# Nanobody edits against flavodoxin

The target is flavodoxin from the Terrabacteria group.

Target sequence: MNVLVTTASKHGATAEIGEAIAKVLNARGHATVVMAPEEVEHVDNVDAVIIGSAVYAGHWLKSAKQLIERCQAGLVGIPVWTFSSGPIGDPPKPDEDPVDVADILTAVNTTEHRLFAGKLDVDKLGFAERAIIKALRAPSGDFRDWEAIKSWANEIGAALAG

Starting nanobody, numbered sequentially like the target: EVQLQASGGGLVQAGGSLRLSCAASGSTFSGLVTAWYRQSPGKERELVAKSFDGEPYYADSVKGRFTISNDAAKNTVDLQMNSLKPEDTAVYYCNAGVDFLLSTNDADYSVWGQGTQVTVSS

Computed backbone of the complex, before any changes:
Amino acid sequence: MNVLVTTASKHGATAEIGEAIAKVLNARGHATVVMAPEEVEHVDNVDAVIIGSAVYAGHWLKSAKQLIERCQAGLVGIPVWTFSSGPIGDPPKPDEDPVDVADILTAVNTTEHRLFAGKLDVDKLGFAERAIIKALRAPSGDFRDWEAIKSWANEIGAALAG
Amino acid sequence: EVQLQASGGGLVQAGGSLRLSCAASGSTFSGLVTAWYRQSPGKERELVAKSFDGEPYYADSVKGRFTISNDAAKNTVDLQMNSLKPEDTAVYYCNAGVDFLLSTNDADYSVWGQGTQVTVSS
């Protein structure tokens, strides 16, 4: 299967999830490429797509939403899986889907969405962001569940095999 | 240490305008997600407008009538409310946070200001 994995990422943590998914799919024999959302012009020669985004302010990043608008006609005709990344802490919070997800799933004709924990690296934050993190006593660190991510990627790979 | 204070509420006739202001101490708004919410009696707090990196988002009920803006010189986030209707009557609250800690329903990951009452008479 020819598979596209595309992830919108602000600080790189969500892009690393996309790379891990692609690694699993390639190991299962699906020809899988990773592209930035801005670089995806069409999906004409793609058998399946995984679209992921970091969440900010309860929304997917603009580049992922623009990709969906740009490629909608092709996306509705092939299998699509989606994921969001952002929750932090133990247990990760928030645990609800981003506000955009319902419309996105309808737009690309899929029911597949997963919410994965993310990473908060205070060294990548600006001064005001750090002040808010301190005021809220928000947890920092890498909360990503790589076993859950790999398990989901294996489910996708199995579904694509038939 | 970060504190927000909302002001500018009051009584106004339907069709009128008000400008709300949210002042910050202990931080600036640069790089933050900022928002205005409102709560009518007996109802849950609802999002009115939010802003990040100059990109505004509005509830459908206020789109085209309200404008969220940042005033860096005053270190405020303002809500210009035009064409006010009686159903806009509520206590208005501002908040601020980092992008991945905010959601439509996650008050626990936001620094909130005290509310300011807006009353629109028919």

All structures and binding changes described here are computational predictions, not measurements.

## G to D at 97, L to Y at 101

The first mutant changes G to D at position 97 and L to Y at position 101, both in CDR3, and ranks lower than the starting design. Originally, G97 lies just within reach of target I132, and L101 rests against target I88 and I133. The mutant cannot be placed reliably. A carboxylate may fit poorly near this nonpolar surface, but the edits are not separated.

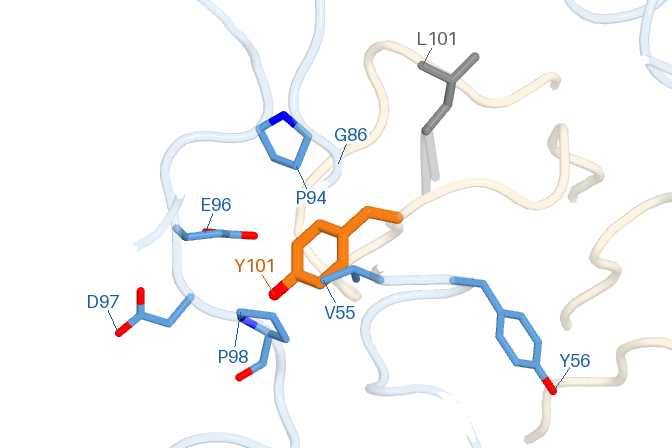
L to Y at position 101, overlaid on the earlier pose near target V55, Y56 and P94, with the old side chain gray, the new one orange and target residues blue. In every panel, a dashed line is a polar contact in that particular model; the discussion ignores those that don't recur across predictions.

## F to E at 100, L to Y at 101, D to N at 106

Predicted binding is improved by three CDR3 edits: F to E at position 100, L to Y at position 101 and D to N at position 106. F100 lay against target L120 and L125, whereas E100 only grazes target Y56, G86 and P94. Y101 keeps the leucine's partners, adds target L120, A138 and P139, and hydrogen-bonds to the P139 backbone. Position 106 stays peripheral. The tyrosine's reach may explain the gain, and its tolerance here casts suspicion on D97 in the previous mutant. All three edits are carried forward.

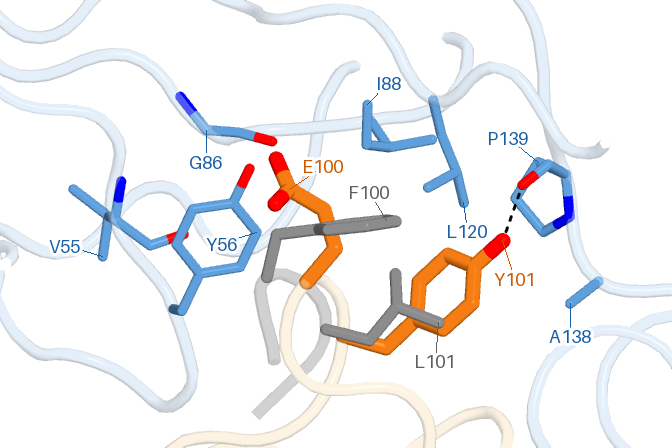
L to Y at position 101 and F to E at position 100, with target Y56, I88, L120 and P139.

## Y to N at 57

Changing Y to N at position 57, in CDR2, is predicted to be neutral. Asparagine keeps the tyrosine's contact with target H59 and adds a hydrogen bond to it, while binder K50 loses its bond to the target A57 backbone. These changes may cancel, and Y57 stays.

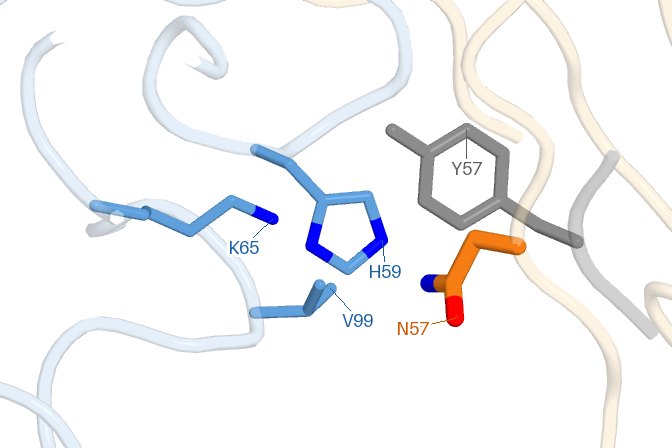
Y to N at position 57, with target H59 and K65.

## V to R at 98

With V to R at position 98, in CDR3, the mutant ranks lower than the best design so far. The valine sat against target E129 and I132, but arginine reaches L120 instead and the nanobody moves. Binder D99 loses its salt bridge with target K10, and binder Y101 leaves target I88. Despite the nearby glutamate, this largely nonpolar site seems ill suited to a long, charged side chain.

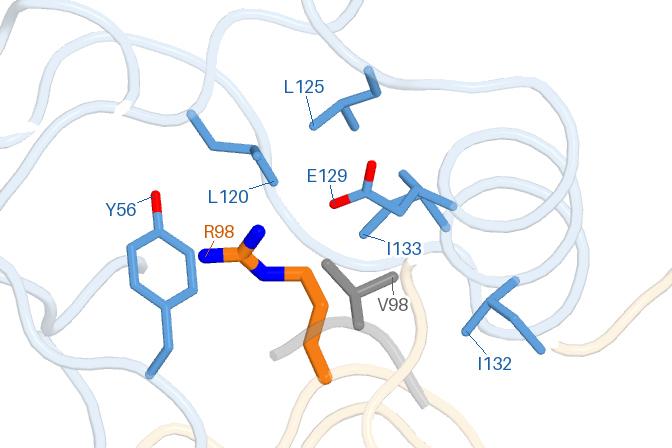
V to R at position 98, with target L120, E129, I132 and I133.

## S to G at 30

Predicted binding is essentially unchanged by S to G at position 30, in CDR1. Serine only brushes target A128, and glycine is similarly marginal near A128 and E129. The hydroxyl appears to contribute little, and the edit is not kept.

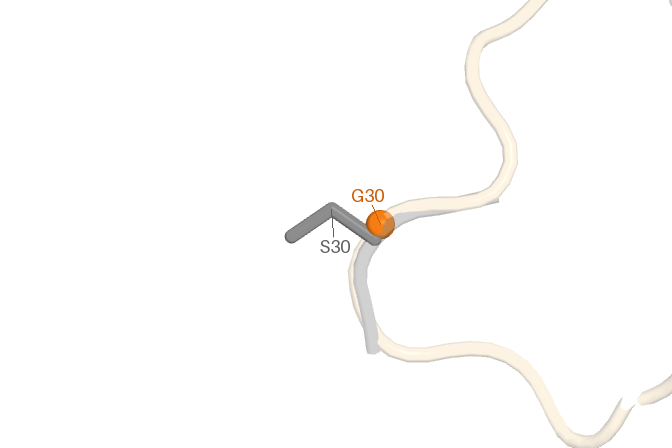
S to G at position 30, with no target residue near enough to draw.

## Y to K at 57, V to I at 98, L to I at 102, N to Y at 106

This mutant combines Y to K at position 57 in CDR2 with V to I at position 98, L to I at position 102 and N to Y at position 106 in CDR3. It ranks much lower. Y57 and V98 previously met target H59 and the E129/I132 surface, respectively, while L102 and N106 made glancing contacts. No dependable binding geometry emerges, so the contacts cannot identify the responsible edit.

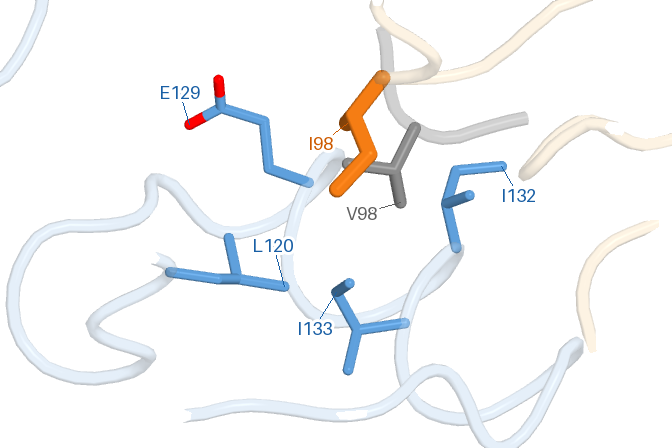
V to I at position 98, with target L120, E129, I132 and I133.

## N to S at 106

N to S at position 106, in CDR3, is predicted to be deleterious. Asparagine skims target P94, and serine has no consistent partner. The larger losses lie elsewhere: binder D99 gives up its salt bridge with target K10 and its backbone bond with target A57, and binder Y101 loses its bond to target P139. N106 may therefore help shape the loop, and it is retained.

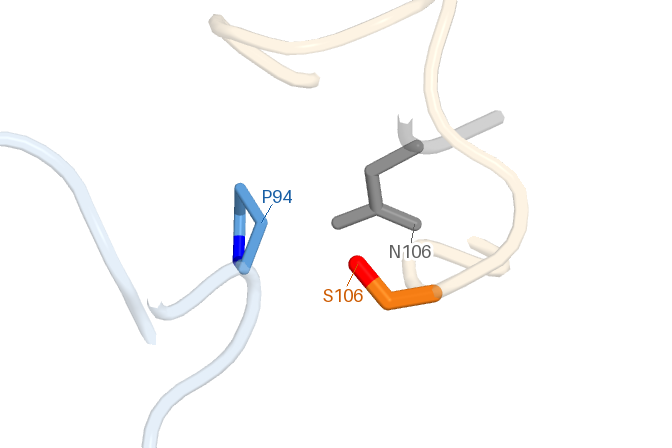
N to S at position 106 near target P94, with the old binder overlaid on the new pose.

## Y to R at 57, V to D at 98, E to S at 100, Y to W at 109

Predicted binding is sharply reduced by Y to R at position 57 in CDR2 together with V to D at position 98, E to S at position 100 and Y to W at position 109 in CDR3. The replaced residues include the partners of target H59, I132, A138 and P139, and the new complex is too uncertain to interpret. D98 is a plausible liability, since it puts negative charge where valine met target E129 and I132, but its effect is not isolated.

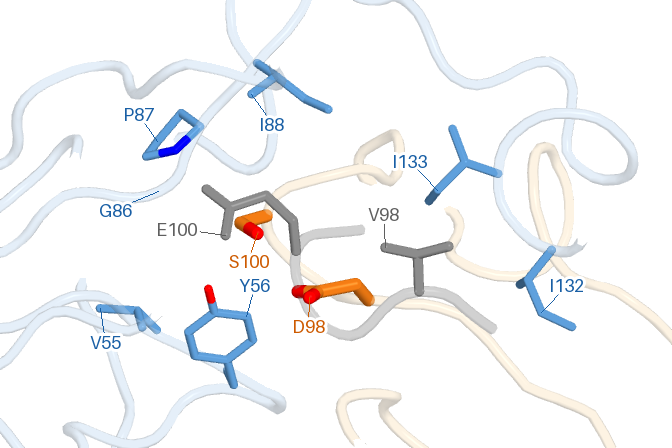
E to S at position 100 and V to D at position 98, with target Y56, I88, I132 and I133.

## T to M at 28, E to T at 100, S to T at 103

A mutant with T to M at position 28 in CDR1, plus E to T at position 100 and S to T at position 103 in CDR3, ranks lower. Position 28 remains marginal. T100 gains contact with target I88 and L120, while T103 trades the serine's hydrogen bond to target E96 for contact with P94. The nanobody repositions, and binder D99 again loses its bonds to target K10 and A57. The added nonpolar contacts apparently do not compensate.

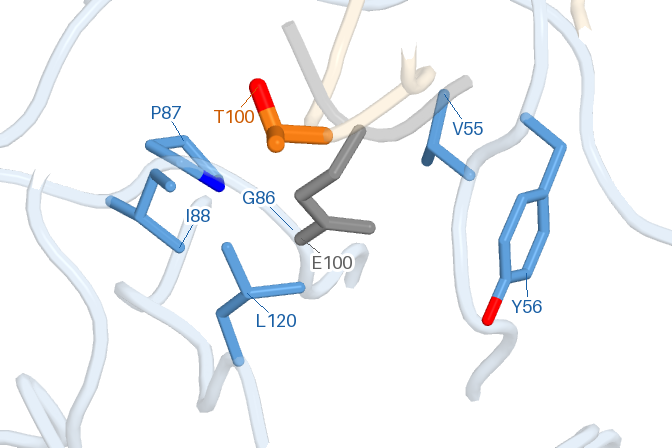
E to T at position 100, with target Y56, I88 and L120.

## S to A at 110

S to A at position 110, in CDR3, leaves predicted binding about the same. Either residue makes only slight contact with target L136. Binder V2, T104 and V111 gain nonpolar contacts without evident benefit, and S110 remains.

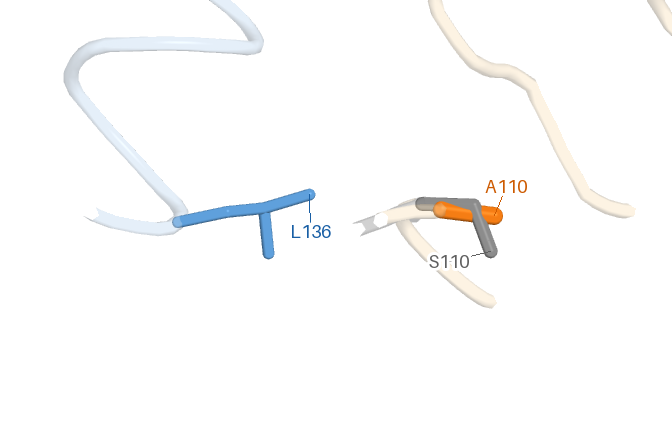
S to A at position 110, beside target L136.

## L to R at 32

The edit L to R at position 32, in CDR1, is predicted to be strongly deleterious. Leucine covers target A128, E129 and I132 on a helix, and with arginine no credible complex is obtained. As at position 98, this surface appears to favor a hydrocarbon side chain over a potential charge partner for E129.

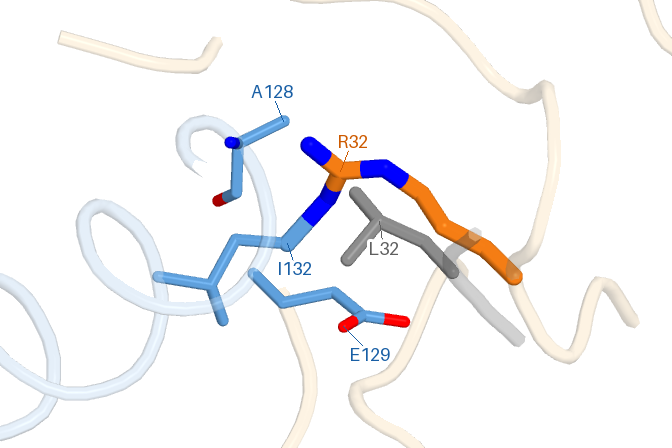
L to R at position 32, with target A128, E129 and I132.

## F to V at 52, V to W at 111

Predicted binding is reduced by F to V at position 52 in CDR2 combined with V to W at position 111 in CDR3. V52 still touches target A57 but loses the phenylalanine's contact with Y56. W111 meets target I132, as valine did. The nanobody settles differently, breaking the backbone bond between binder D99 and target A57 and taking binder Y101 away from target L120 and A138. Either the lost ring or the added bulk could be responsible.

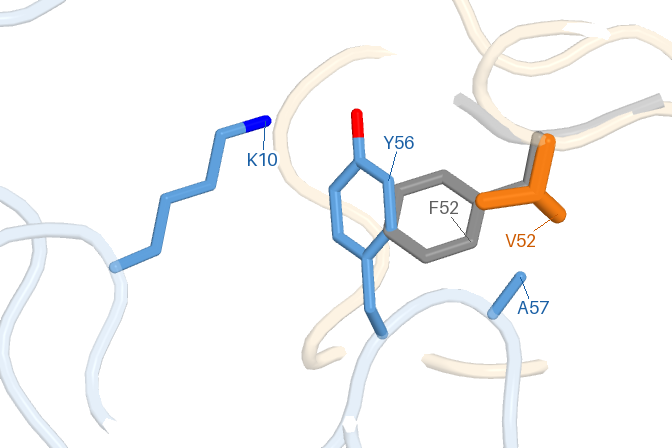
F to V at position 52, with target K10, Y56 and A57.

## V to L at 98, L to W at 102, S to R at 103, T to G at 104

Four CDR3 edits, V to L at position 98, L to W at position 102, S to R at position 103 and T to G at position 104, are together predicted to be beneficial. L98 extends the valine's contacts to target I133, and W102 lies against target A57, which leucine only grazed. R103 exchanges the serine's bond to target E96 for contact with P87 and a hydrogen bond to the P91 backbone, a natural partner for a long hydrogen-bond donor. G104 gives up the threonine's faint contacts. Binder E100 also gains a backbone bond with target I88. No edit can be credited alone, and all four are carried forward.

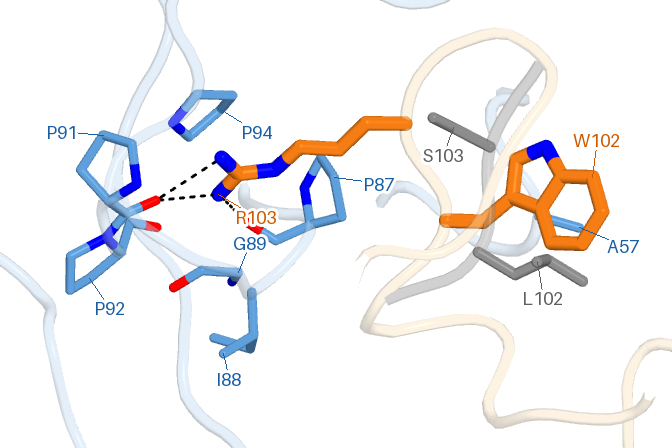
S to R at position 103 and L to W at position 102, with target A57, P87 and P91.

## A to R at 96

With A to R at position 96, at the base of CDR3, the mutant ranks far lower than the best design so far. Alanine only just reaches target I132, and the arginine mutant has no trustworthy placement. The original contact explains little, but a large, charged residue may crowd the loop's base.

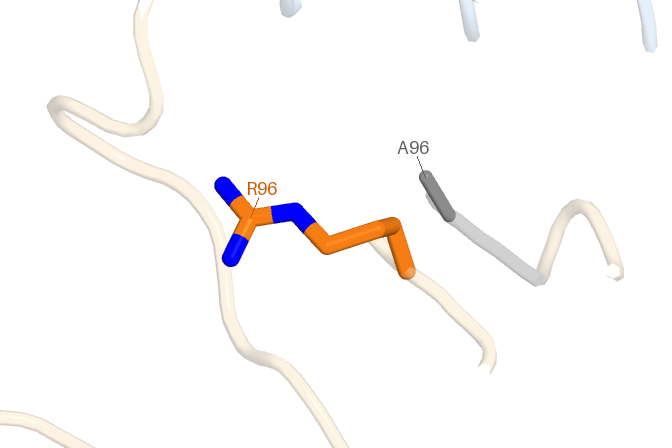
A to R at position 96, with no target residue in drawing range.

## D to A at 99

Predicted binding is improved by D to A at position 99, in CDR3. Alanine forfeits the salt bridge with target K10 but preserves the contacts with target Y56 and A57 and the backbone bond to A57. Binder E100 also comes close to the like-charged target E129, so the contacts do not readily explain the gain. The carboxylate may have cost more to strip of water than its salt bridge returned. The edit is kept.

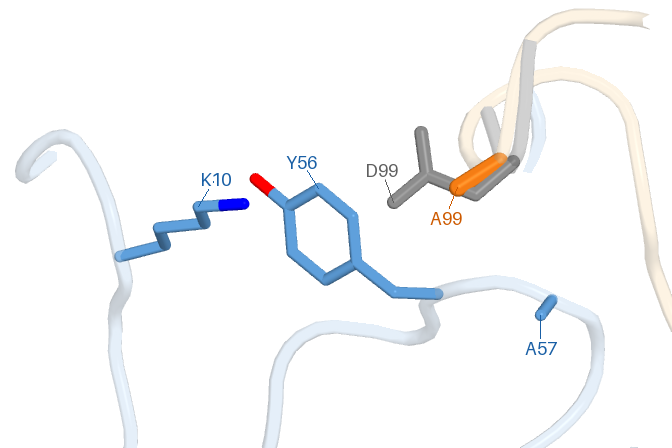
D to A at position 99, with target K10, Y56 and A57.

## F to Y at 52, Y to S at 101

The mutant carrying F to Y at position 52 in CDR2 and Y to S at position 101 in CDR3 ranks higher. Y52 keeps the ring against target Y56 and A57 and adds a hydrogen bond to K10, a partnership its hydroxyl makes possible. S101 surrenders the tyrosine's broad contacts and its bond to target P139, only skimming P87 and I88. Meanwhile, binder E100 comes to rest against target I88, and binder E55 forms a salt bridge with target K62. These gains may outweigh the losses, though the edits are not separated. Both are carried forward.

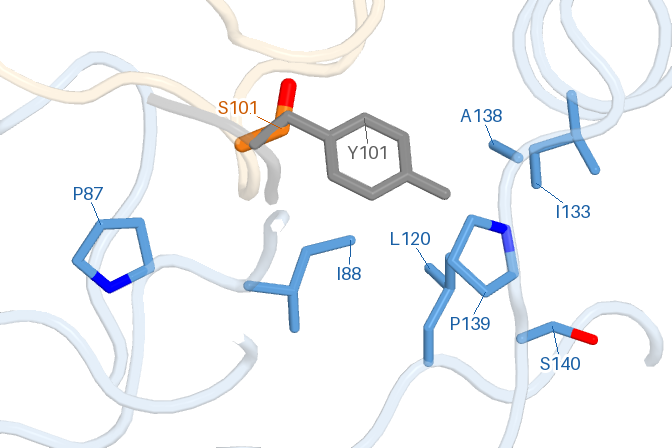
Y to S at position 101, with target P87, I88, L120 and P139.

## The resulting design

This last mutant is the best overall. It ranks far higher than the starting nanobody, and its interface is predicted with confidence.

Final sequence: EVQLQASGGGLVQAGGSLRLSCAASGSTFSGLVTAWYRQSPGKERELVAKSYDGEPYYADSVKGRFTISNDAAKNTVDLQMNSLKPEDTAVYYCNAGLAESWRGNNADYSVWGQGTQVTVSS

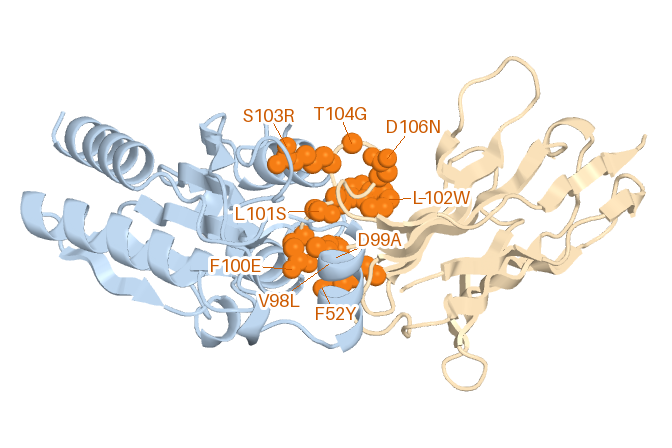
The final complex, with the target pale blue, the binder pale orange and side chains that differ from the start as orange spheres.

## What the predictions favor

On the target helix around I132, the predictions favor aliphatic side chains: binder L32 and L98, supported by V2 and V111. Arginine is disfavored at binder positions 32 and 98, and at nearby 96, where the small alanine is preferred. Glycine is the safer choice at 97, although aspartate was tried there only in combination.

At target Y56 and A57, the favored arrangement has aromatic residues at binder positions 52 and 102 and a small, neutral residue at 99 whose backbone bonds to A57. Several lower-ranking mutants lose that bond, whereas the salt bridge with target K10 is dispensable and binder Y52 supplies a hydrogen bond instead. Binder K50, E55 and Y57 cover the adjoining target A57, H59 and K62.

The target loop from P87 to P92 offers backbone hydrogen bonds, taken up by binder E100, R103, D108 and Y109. Position 101 need not be large in this setting, while N106 is preferred over serine despite its slight contact. Overall, the predictions favor nonpolar cover on the helix, backbone bonding along the loops, and keeping bulky charged side chains away from I132.